The target was an integrating conjugative element protein from Gammaproteobacteria, or possibly a single domain of one. Its binding site was a mostly helical surface where hydrophobic side chains lay among polar and charged ones, and the binder was a 119-residue nanobody. Every structure and outcome described here was predicted from models of the two proteins in complex, and none was measured.

Target sequence: MIKLASFIFLSSVVIADFGSTVDLKHYIGNKQEASKPKQASIESVSKSLENKFPLNTKMNLGKVEQFEVSDKFKTLNMALISDEPAALNWLNRNYDKLKSSGAIIALIKVDTLQNYQQLNSIVTKAGLNLALLDSSIFDGEITSYPVLIQNGMVTQ

Starting nanobody: EVQLVESGGGLVQPGGSLRLSCAASGRLDVNWHQGWFRQAPGQEREFVALIHFLGGVTDYSDSAKGRFTISRDNAKNTVYLQMNSLKPEDTGVYFCAAKRLFSNSYNYWGQGTQVTVSS

Predicted structure:
């Protein structure tokens, strides 16, 4: 596949599964609309995607002391961030570690489609992979971000 | 309050090189983009190069690609523009600028340094 033409234009904006053990239903995507592109105008599809923003989280931006994850998350290699300045500063400070380990960058809170698109462009150019993620999968276990889930540990 | 101070401008012959420096006097967060713009007499200020907050990612204007290199030294709080293979059309005042991610406009500007490419 040379371009995203085989997957409808809109599906190229939402990041698909990266081989995580996390259930794919927690990745935010436009799979249903992508499967029926002939009936949607570009404007209609753009409005549908914008309606999925803001992406919000019940997690708090704050300090995290390291801990072991449950078996459910032991194989994850993923950082949880937002589009907020403190989370982006954390992303920058941890860049070398995240890149060298191949961690997926999960955006769990982001205000607008435009913020997501700008951040995805920069993160991709930096050699990292960004995905939108519904953080509810972590309810009851991980309550604060930014964090790295890696090698069975949550660290900050 | 952040101040940006450019240096390294001057007169150089066509084909020559210059290295511009932009020192920040103040606290820039690590999530700032920094870049260079230039302005020839009677012209609007035009984009030259940008270094993003993450991973040393850079963008260049078409006229700068392949000849100019932007870099950042975080320890010195300084951004550089290495300009090689200079041409008379590169003549102008070069400005350093900084903006936050997601901002539509640059928040801080330097006063500029003159670059003249002439035989």
């Amino acid at each position: 596949m040379i371009k995203l033409a085989s997957f409808i234009f809109l599906s190229s904006v939402v990041i698909a599964d990266f081989g995580s053990t996390v259930d794919l239903k927690h990745y935010i995507g436009n799979k249903q609309e992508a499967s029926k592109p002939k009936q949607a105008s570009i404007e209609s599809v753009s409005k549908s995607l914008e309606n999925k923003f803001p992406l919000n989280t019940k997690m708090n931006l704050g300090k995290v002391e390291q801990f072991e994850v449950s078996d459910k998350f032991k194989t994850l290699n993923m950082a949880l961030i937002s589009d907020e300045p403190a989370a982006l500063n954390w992303l920058n400070r941890n860049y070398d570690k995240l890149k060298s380990s191949g961690a997926i960058i999960a955006l769990i809170k982001v205000d607008t489609l435009q913020n997501y698109q700008q951040l995805n462009s920069i993160v991709t150019k930096a050699g990292l992979n960004l995905a939108l993620l519904d953080s509810s999968i972590f309810d009851g276990e991980i309550t604060s971000y930014p964090v790295l889930i890696q090698n069975g540990m949550v660290t900050q | 309050e952040v101040q940006l101070v450019e240096s390294g401008g001057g007169l150089v012959q066509p084909g020559g090189s210059l290295r511009l420096s932009c020192a920040a006097s103040g606290r820039l967060d690590v999530n700032w983009h920094q870049g260079w713009f230039r302005q020839a007499p009677g012209q609007e200020r035009e984009f030259v190069a940008l270094i993003h907050f993450l991973g040393g990612v850079t963008d260049y204007s078409d006229s700068a690609k392949g000849r100019f290199t932007i870099s950042r030294d975080n320890a010195k709080n300084t951004v550089y523009l290495q300009m090689n293979s200079l041409k008379p059309e590169d003549t102008g005042v070069y400005f350093c600028a900084a903006k936050r991610l997601f901002s539509n406009s640059y928040n801080y500007w330097g006063q500029g340094t003159q670059v003249t490419v002439s035989s």

Residues were numbered sequentially along each chain, not by an antibody scheme. All three of the nanobody's binding loops, or CDRs, touched the target at the start. In CDR1, Val30 and Asn31 met target Asn89. In CDR2, His52, Phe53, Leu54 and Val57 covered a patch that included target Leu88, Leu91, Tyr95, Ile122 and Ala126, while binder Asp59 formed a salt bridge with target Lys125. In CDR3, Phe102 rested against target Asp83, Leu88, Asn115 and Gln118. Each step added mutations to the incumbent, the best design up to that point, and was judged against it.

In step 1, Asn31Thr/Val57Tyr was predicted to reduce affinity and was not kept. In CDR1, position 31 traded a backbone hydrogen bond to target Asn89 for packing against Leu88. In CDR2, the tyrosine still touched target Lys125 but lost valine's contact with Ala126, and the salt bridge from binder Asp59 disappeared. The larger ring may have disturbed that charge pair, although the lost hydrogen bond could also have mattered.

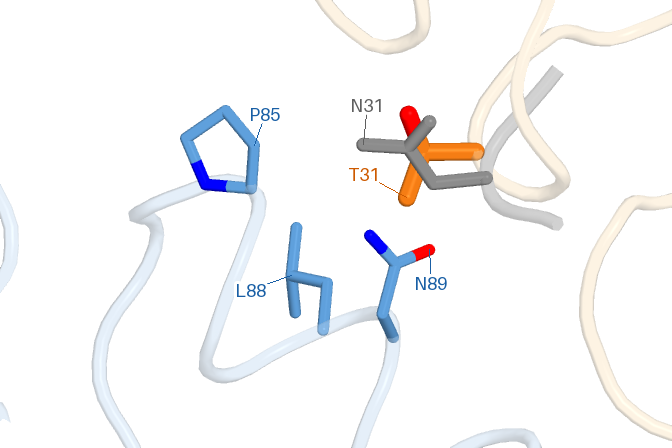
Asn31Thr is shown with the old side chain in gray, the new one in orange, and target Pro85, Leu88 and Asn89 in blue. In every panel, a dashed line is a polar contact in that particular model; a bond that most other predictions lack is treated as absent in the text.

Step 2, Val57Trp/Phe102Asn, was expected to show far weaker binding than the incumbent. The variant could not be placed reliably on the target, so its contacts were unknown. A small amide in CDR3 plausibly could not replace the phenyl ring against target Leu88 and its neighbors, and tryptophan may have been too bulky for valine's place beside target Lys125 and Ala126.

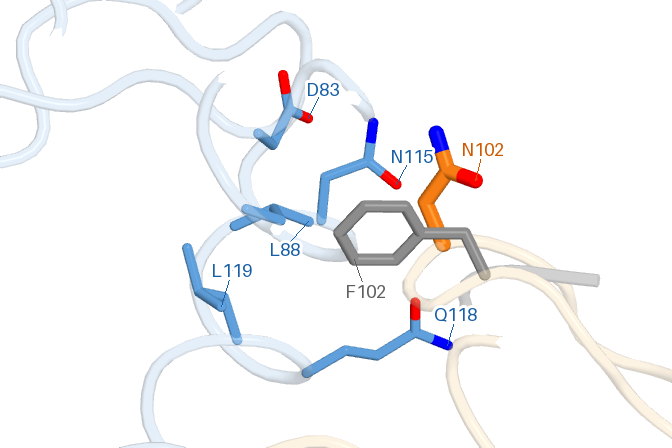
Phe102Asn is shown among target Asp83, Leu88, Asn115, Gln118 and Leu119.

Step 3 brought Val30Leu/His52Val/Leu54Lys: a far worse binder, by prediction. Binder Leu30 made a backbone hydrogen bond to target Asn89 in place of valine's packing, and position 52 stayed against target Ile122. Binder Leu54 had nestled among target Leu91, Asn92, Tyr95, Ile122, Val123 and Ala126, whereas the lysine formed a backbone hydrogen bond to Asn92 and a salt bridge with Asp96. These polar links apparently did not repay the lost hydrophobic burial, which fits the general experience that exposed charge pairs gain little over contact with water.

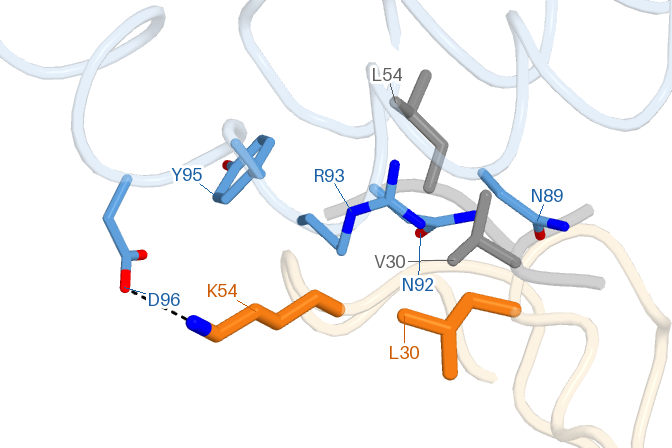
Leu54Lys and Val30Leu are shown near target Asn89, Asn92, Tyr95 and Asp96, with the old binder laid onto the new pose.

Given Leu54Val/Leu101Phe in step 4, the nanobody was predicted to bind the target worse. The shorter Val54 still reached target Leu91 and Tyr95, but no longer Asn92, Ile122, Val123 or Ala126. In CDR3, Phe101 settled against target Gln118, Leu119 and Ile122, where leucine had only grazed the surface. One reading was that position 54 needed enough reach to span the patch, and that extra CDR3 contact could not compensate.

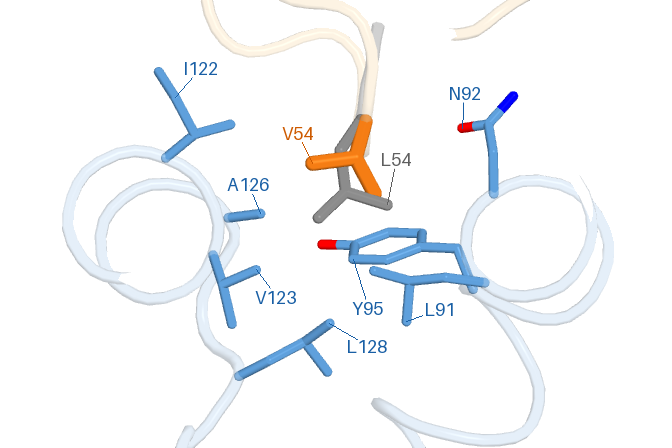
Leu54Val is shown with target Leu91, Asn92, Tyr95, Ile122, Val123 and Ala126.

For Phe53Ile/Leu54Arg/Phe102Leu, in step 5, predicted binding deteriorated sharply, and the starting design remained the incumbent. No trustworthy arrangement of the complex emerged. Arginine put a charge where leucine had covered hydrophobic surface, and the other mutations removed aromatic rings that had both leaned on target Leu88. Any of these could have contributed.

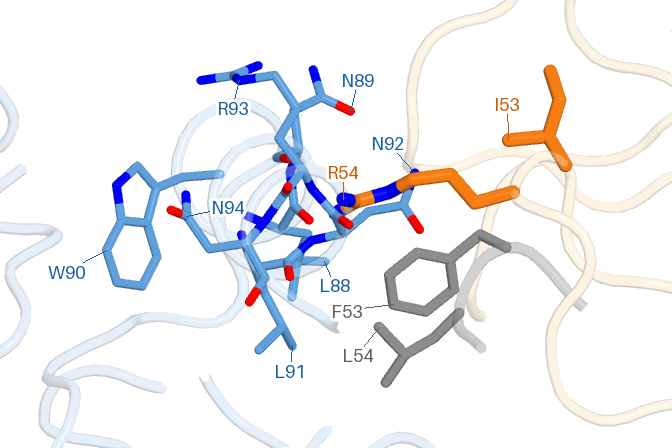
Leu54Arg and Phe53Ile are shown along target Leu88 to Asn94, with the variant laid onto the earlier design's pose.

In step 6, His52Trp/Gly55Phe/Leu101Ala was computed to enhance affinity, and it became the incumbent. Binder Gly55, with no side chain, had only brushed target Asn92 and Tyr95. Phenylalanine at this CDR2 position packed against both, as well as Leu91, Val123, Ala126 and Leu128, and made a backbone hydrogen bond to Asn92. Binder Trp52 kept histidine's contact with target Ile122 and added Gln118, while Ala101 had no lasting partner.

The nanobody also shifted on the target: its Phe53 left target Leu88 and Ile122, its Leu54 left Leu91, and its Val57 reached Ile122. Phe55 thus took over much of the surface that Leu54 had covered. Filling that patch was a likely source of the gain, though the mutations were not tested separately.

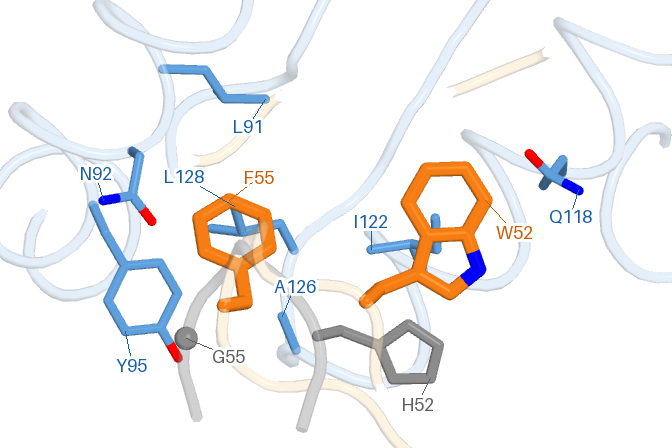
Gly55Phe and His52Trp are shown with target Leu91, Asn92, Tyr95, Gln118, Ile122, Ala126 and Leu128.

The Leu54Lys/Phe102Trp variant of step 7 was expected to bind far more weakly than the new incumbent, and it yielded no dependable model of the complex. Binder Leu54 had still lain against target Asn92 and Ile122, so a charge there may again have been costly. Tryptophan might also have overfilled the space that Phe102 occupied between target Leu88 and Asn115.

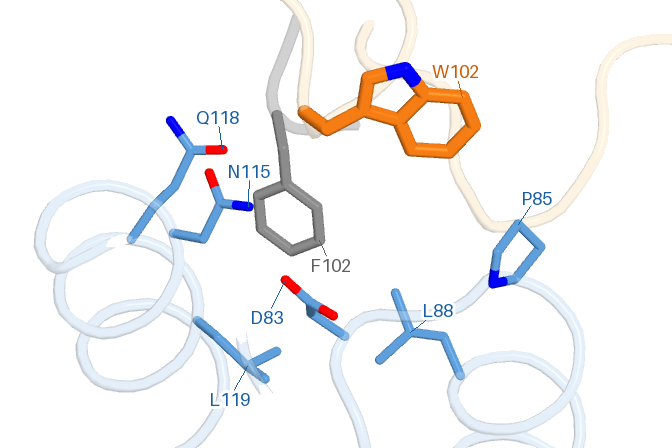
Phe102Trp is shown near target Asp83, Leu88, Asn115 and Gln118, with the variant laid onto the earlier design's pose.

Step 8 was Thr58Asn/Phe102Thr: a much poorer predicted binder. In CDR2, position 58 lost its backbone hydrogen bond to target Lys125. In CDR3, threonine merely skimmed target Asn115, giving up the ring's packing there and on Asp83, Leu88 and Gln118, and the nanobody moved. Loosening both ends of the interface at once probably explained the size of the loss.

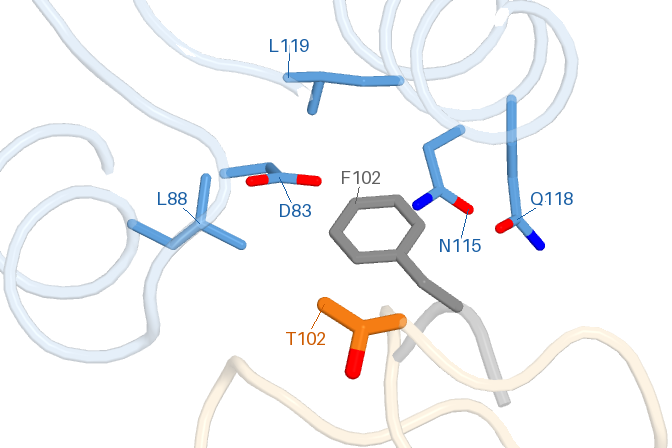
Phe102Thr is shown beside target Asp83, Leu88, Asn115, Gln118 and Leu119.

With Trp52Ser/Phe55Trp/Phe102Asn in step 9, the nanobody was predicted to bind far worse. Its pose shifted, yet Trp55 touched the same target residues as phenylalanine had and hydrogen-bonded to Asn92. Binder Ser52 held on to target Ile122 but lost Gln118. Binder Asn102 kept target Asp83 and made a backbone hydrogen bond to Asn115, but left Leu88 and Gln118. The contacts pointed toward the small polar replacements, without clearing the tryptophan.

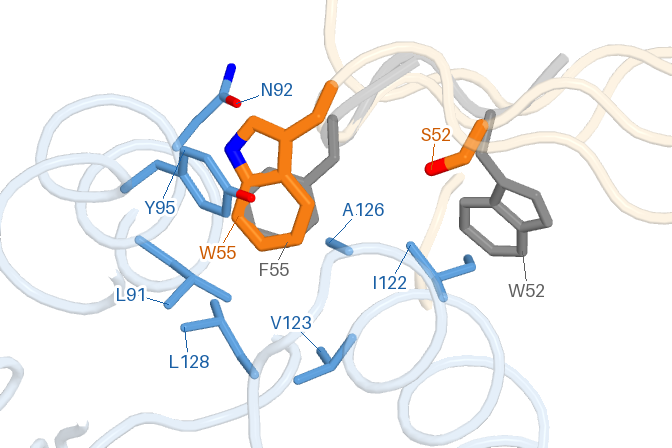
Phe55Trp and Trp52Ser are shown with target Leu91, Asn92, Tyr95, Ile122, Val123, Ala126 and Leu128.

For Trp52Ser/Leu54Ser, in step 10, modeled binding fell steeply. Binder Ser52 again lost target Gln118, and Ser54 offered a hydrogen bond to target Asn92 in place of leucine's packing on Asn92 and Ile122. Binder Phe55 gained target Ile122 but lost Leu128. Because both Phe55 and Phe102 were still present, the result suggested that these rings needed support from other sizable side chains in CDR2.

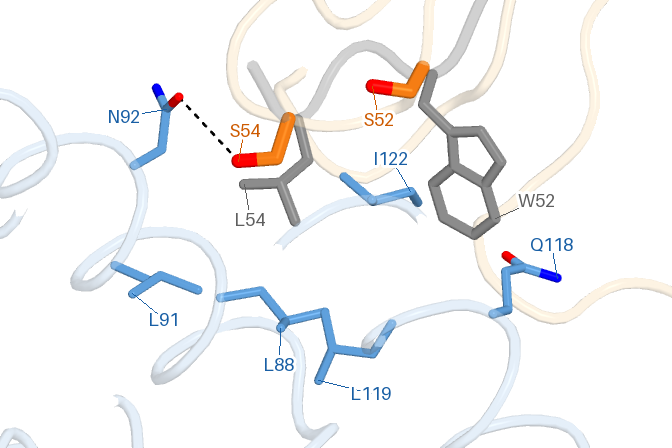
Leu54Ser and Trp52Ser are shown with target Leu88, Leu91, Asn92, Gln118, Leu119 and Ile122.

In step 11, Val30His/Asn31Val/Phe102Gln was computed to reduce affinity, leaving the step 6 design in place. In CDR1, position 30 moved from target Leu88, Asn89 and Asn92 to Pro85, which position 31 no longer held. Binder Gln102 exchanged the ring's contacts for packing and a hydrogen bond with target Asp111, plus a backbone hydrogen bond to Asn115. As the pose shifted, binder Trp32 came to cover target Leu88, Asn115 and Gln118. This substitute ring may have been why the loss was milder than in other steps that removed Phe102.

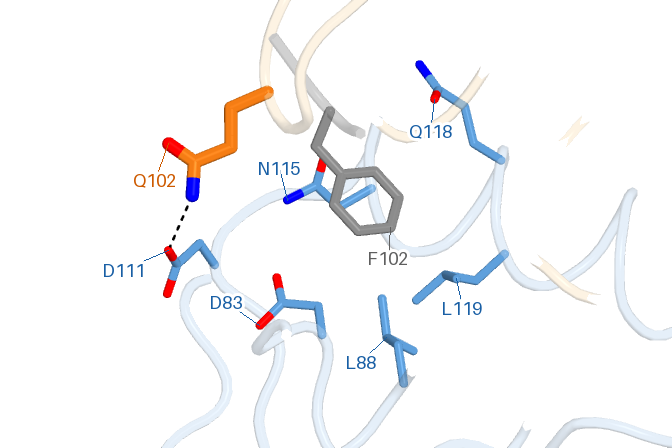
Phe102Gln is shown with target Asp83, Leu88, Asp111, Asn115 and Gln118.

Step 12, Trp52Tyr/Phe55Leu, was expected to show stronger binding than the incumbent, and both mutations were carried forward. Binder Tyr52 stayed on target Ile122 but lost Gln118. Binder Leu55 no longer reached target Leu128, yet retained Leu91, Tyr95, Val123, Ala126 and the backbone hydrogen bond to Asn92. Its neighbor Leu54 moved from target Asn92 to Leu88, a better chemical match. The smaller side chains may have let the loop seat more comfortably, but the contacts alone did not account for the gain.

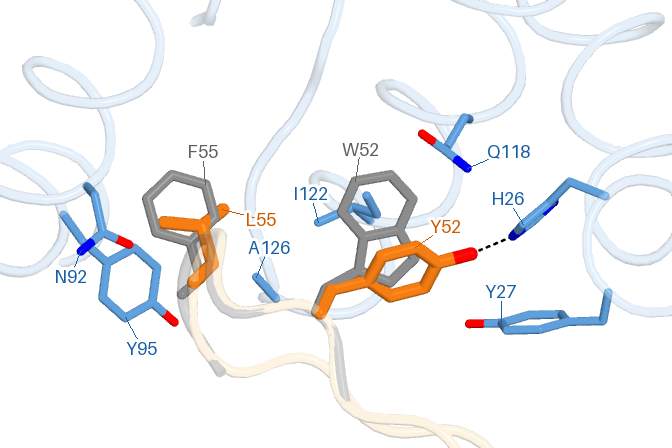
Phe55Leu and Trp52Tyr are shown near target Asn92, Tyr95, Gln118, Ile122 and Ala126, with the old binder laid onto the new pose.

Step 13 brought Leu50Arg/Ala101Leu: a better predicted binder, and the new incumbent. The restored leucine in CDR3 pressed against target Gln118, which alanine had scarcely reached, and binder Leu55 added packing on target Asn92. Position 50, in CDR2, made no persistent target contact as either leucine or arginine. The added packing was the visible explanation, although an indirect effect of the arginine could not be excluded.

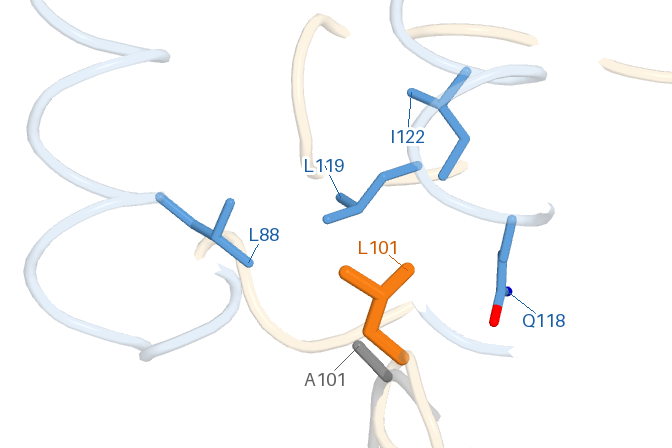
Ala101Leu is shown with target Leu88, Gln118, Leu119 and Ile122.

Given Tyr52Asp/Phe53Met/Val57Ala in step 14, the nanobody was predicted to bind much worse. Binder Asp52 still touched target Ile122, but now set a carboxylate against a hydrophobic side chain. Binder Ala57 kept target Lys125 while losing valine's contacts with Ile122 and Ala126, and binder Leu55 exchanged packing on target Asn92 for Ile122. Position 53 only grazed target Asn92 before and after, so the mutations at 52 and 57 seemed the likelier causes.

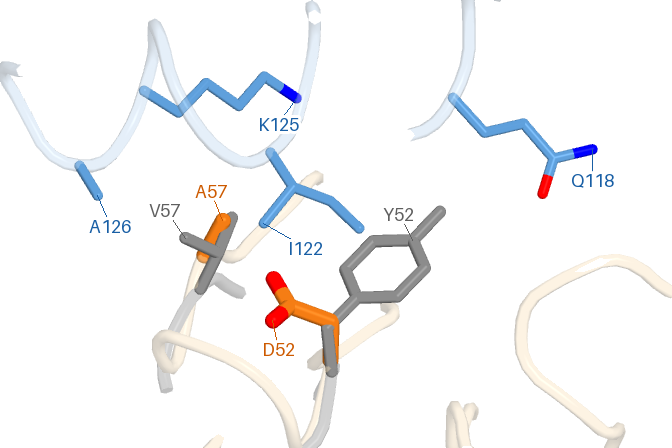
Val57Ala and Tyr52Asp are shown with target Gln118, Ile122, Lys125 and Ala126.

For Asn31Asp/Leu54Ile, in step 15, predicted binding stayed about the same, and the incumbent was retained. Binder Ile54 met target Leu88 and Ile122 just as leucine had, suggesting that a hydrophobic side chain of equal size could do the same job. Binder Asp31 loosened its contact with target Pro85. Elsewhere, binder Val30 picked up Pro85, Asp29 hydrogen-bonded to target Asn89, and Leu101 reached target Ile122, with no evident net benefit.

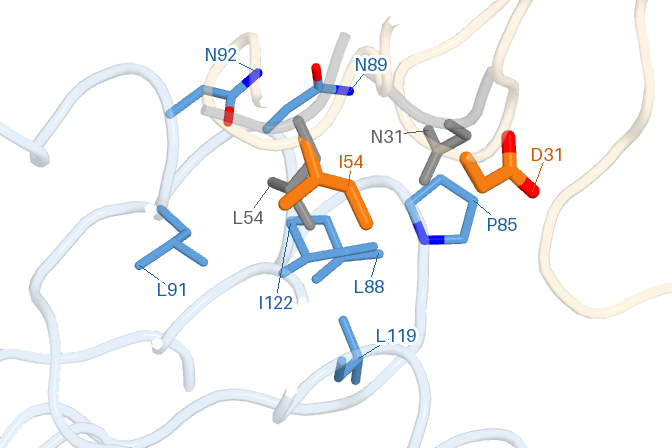
Leu54Ile and Asn31Asp are shown with target Pro85, Leu88, Asn89, Asn92 and Ile122.

The best design overall was the one from step 13, which had a confidently modeled interface and was predicted to bind far better than the start. Its net mutations were Leu50Arg/His52Tyr/Gly55Leu, since position 101 had returned to leucine.

Final nanobody: EVQLVESGGGLVQPGGSLRLSCAASGRLDVNWHQGWFRQAPGQEREFVARIYFLLGVTDYSDSAKGRFTISRDNAKNTVYLQMNSLKPEDTGVYFCAAKRLFSNSYNYWGQGTQVTVSS

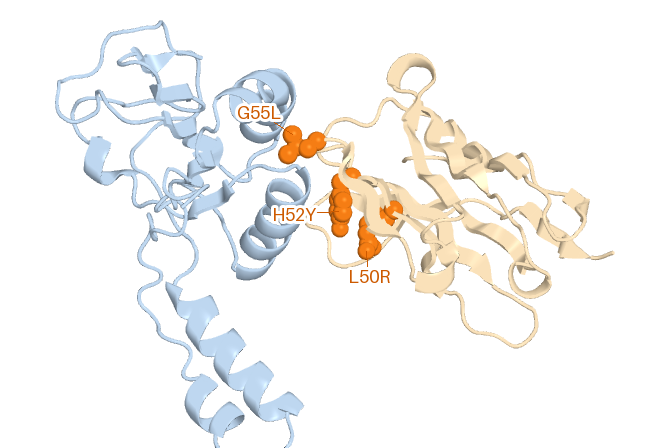
The whole final complex is shown with the target in pale blue, the binder in pale orange, and the side chains that differ from the start as orange spheres.

Every step combined mutations, so the preferences of single positions remained inferences. Above all, the predictions favored a hydrophobic CDR2 laid across the target's helices. That meant leucine at binder position 55 against target Leu91, Tyr95, Val123 and Ala126, leucine or isoleucine at 54 against target Leu88 and Ile122, and an aromatic residue at 52, tyrosine in the best design, on target Ile122. Binder Val57, the Thr58 backbone hydrogen bond and the Asp59 salt bridge held the edge around target Lys125. On the other side, the predictions favored binder Phe102 against target Asp83, Leu88, Asn115 and Leu119, with binder Val30 and Leu101 adding packing nearby.

The predictions disfavored every variant that replaced Phe102, even with leucine or tryptophan. They also went against variants with charged or smaller residues at 54, small or acidic residues at 52, and either alanine or a large aromatic at 57. Designs that gave up well-fitted hydrophobic packing for new hydrogen bonds or a salt bridge were repeatedly predicted to bind more weakly.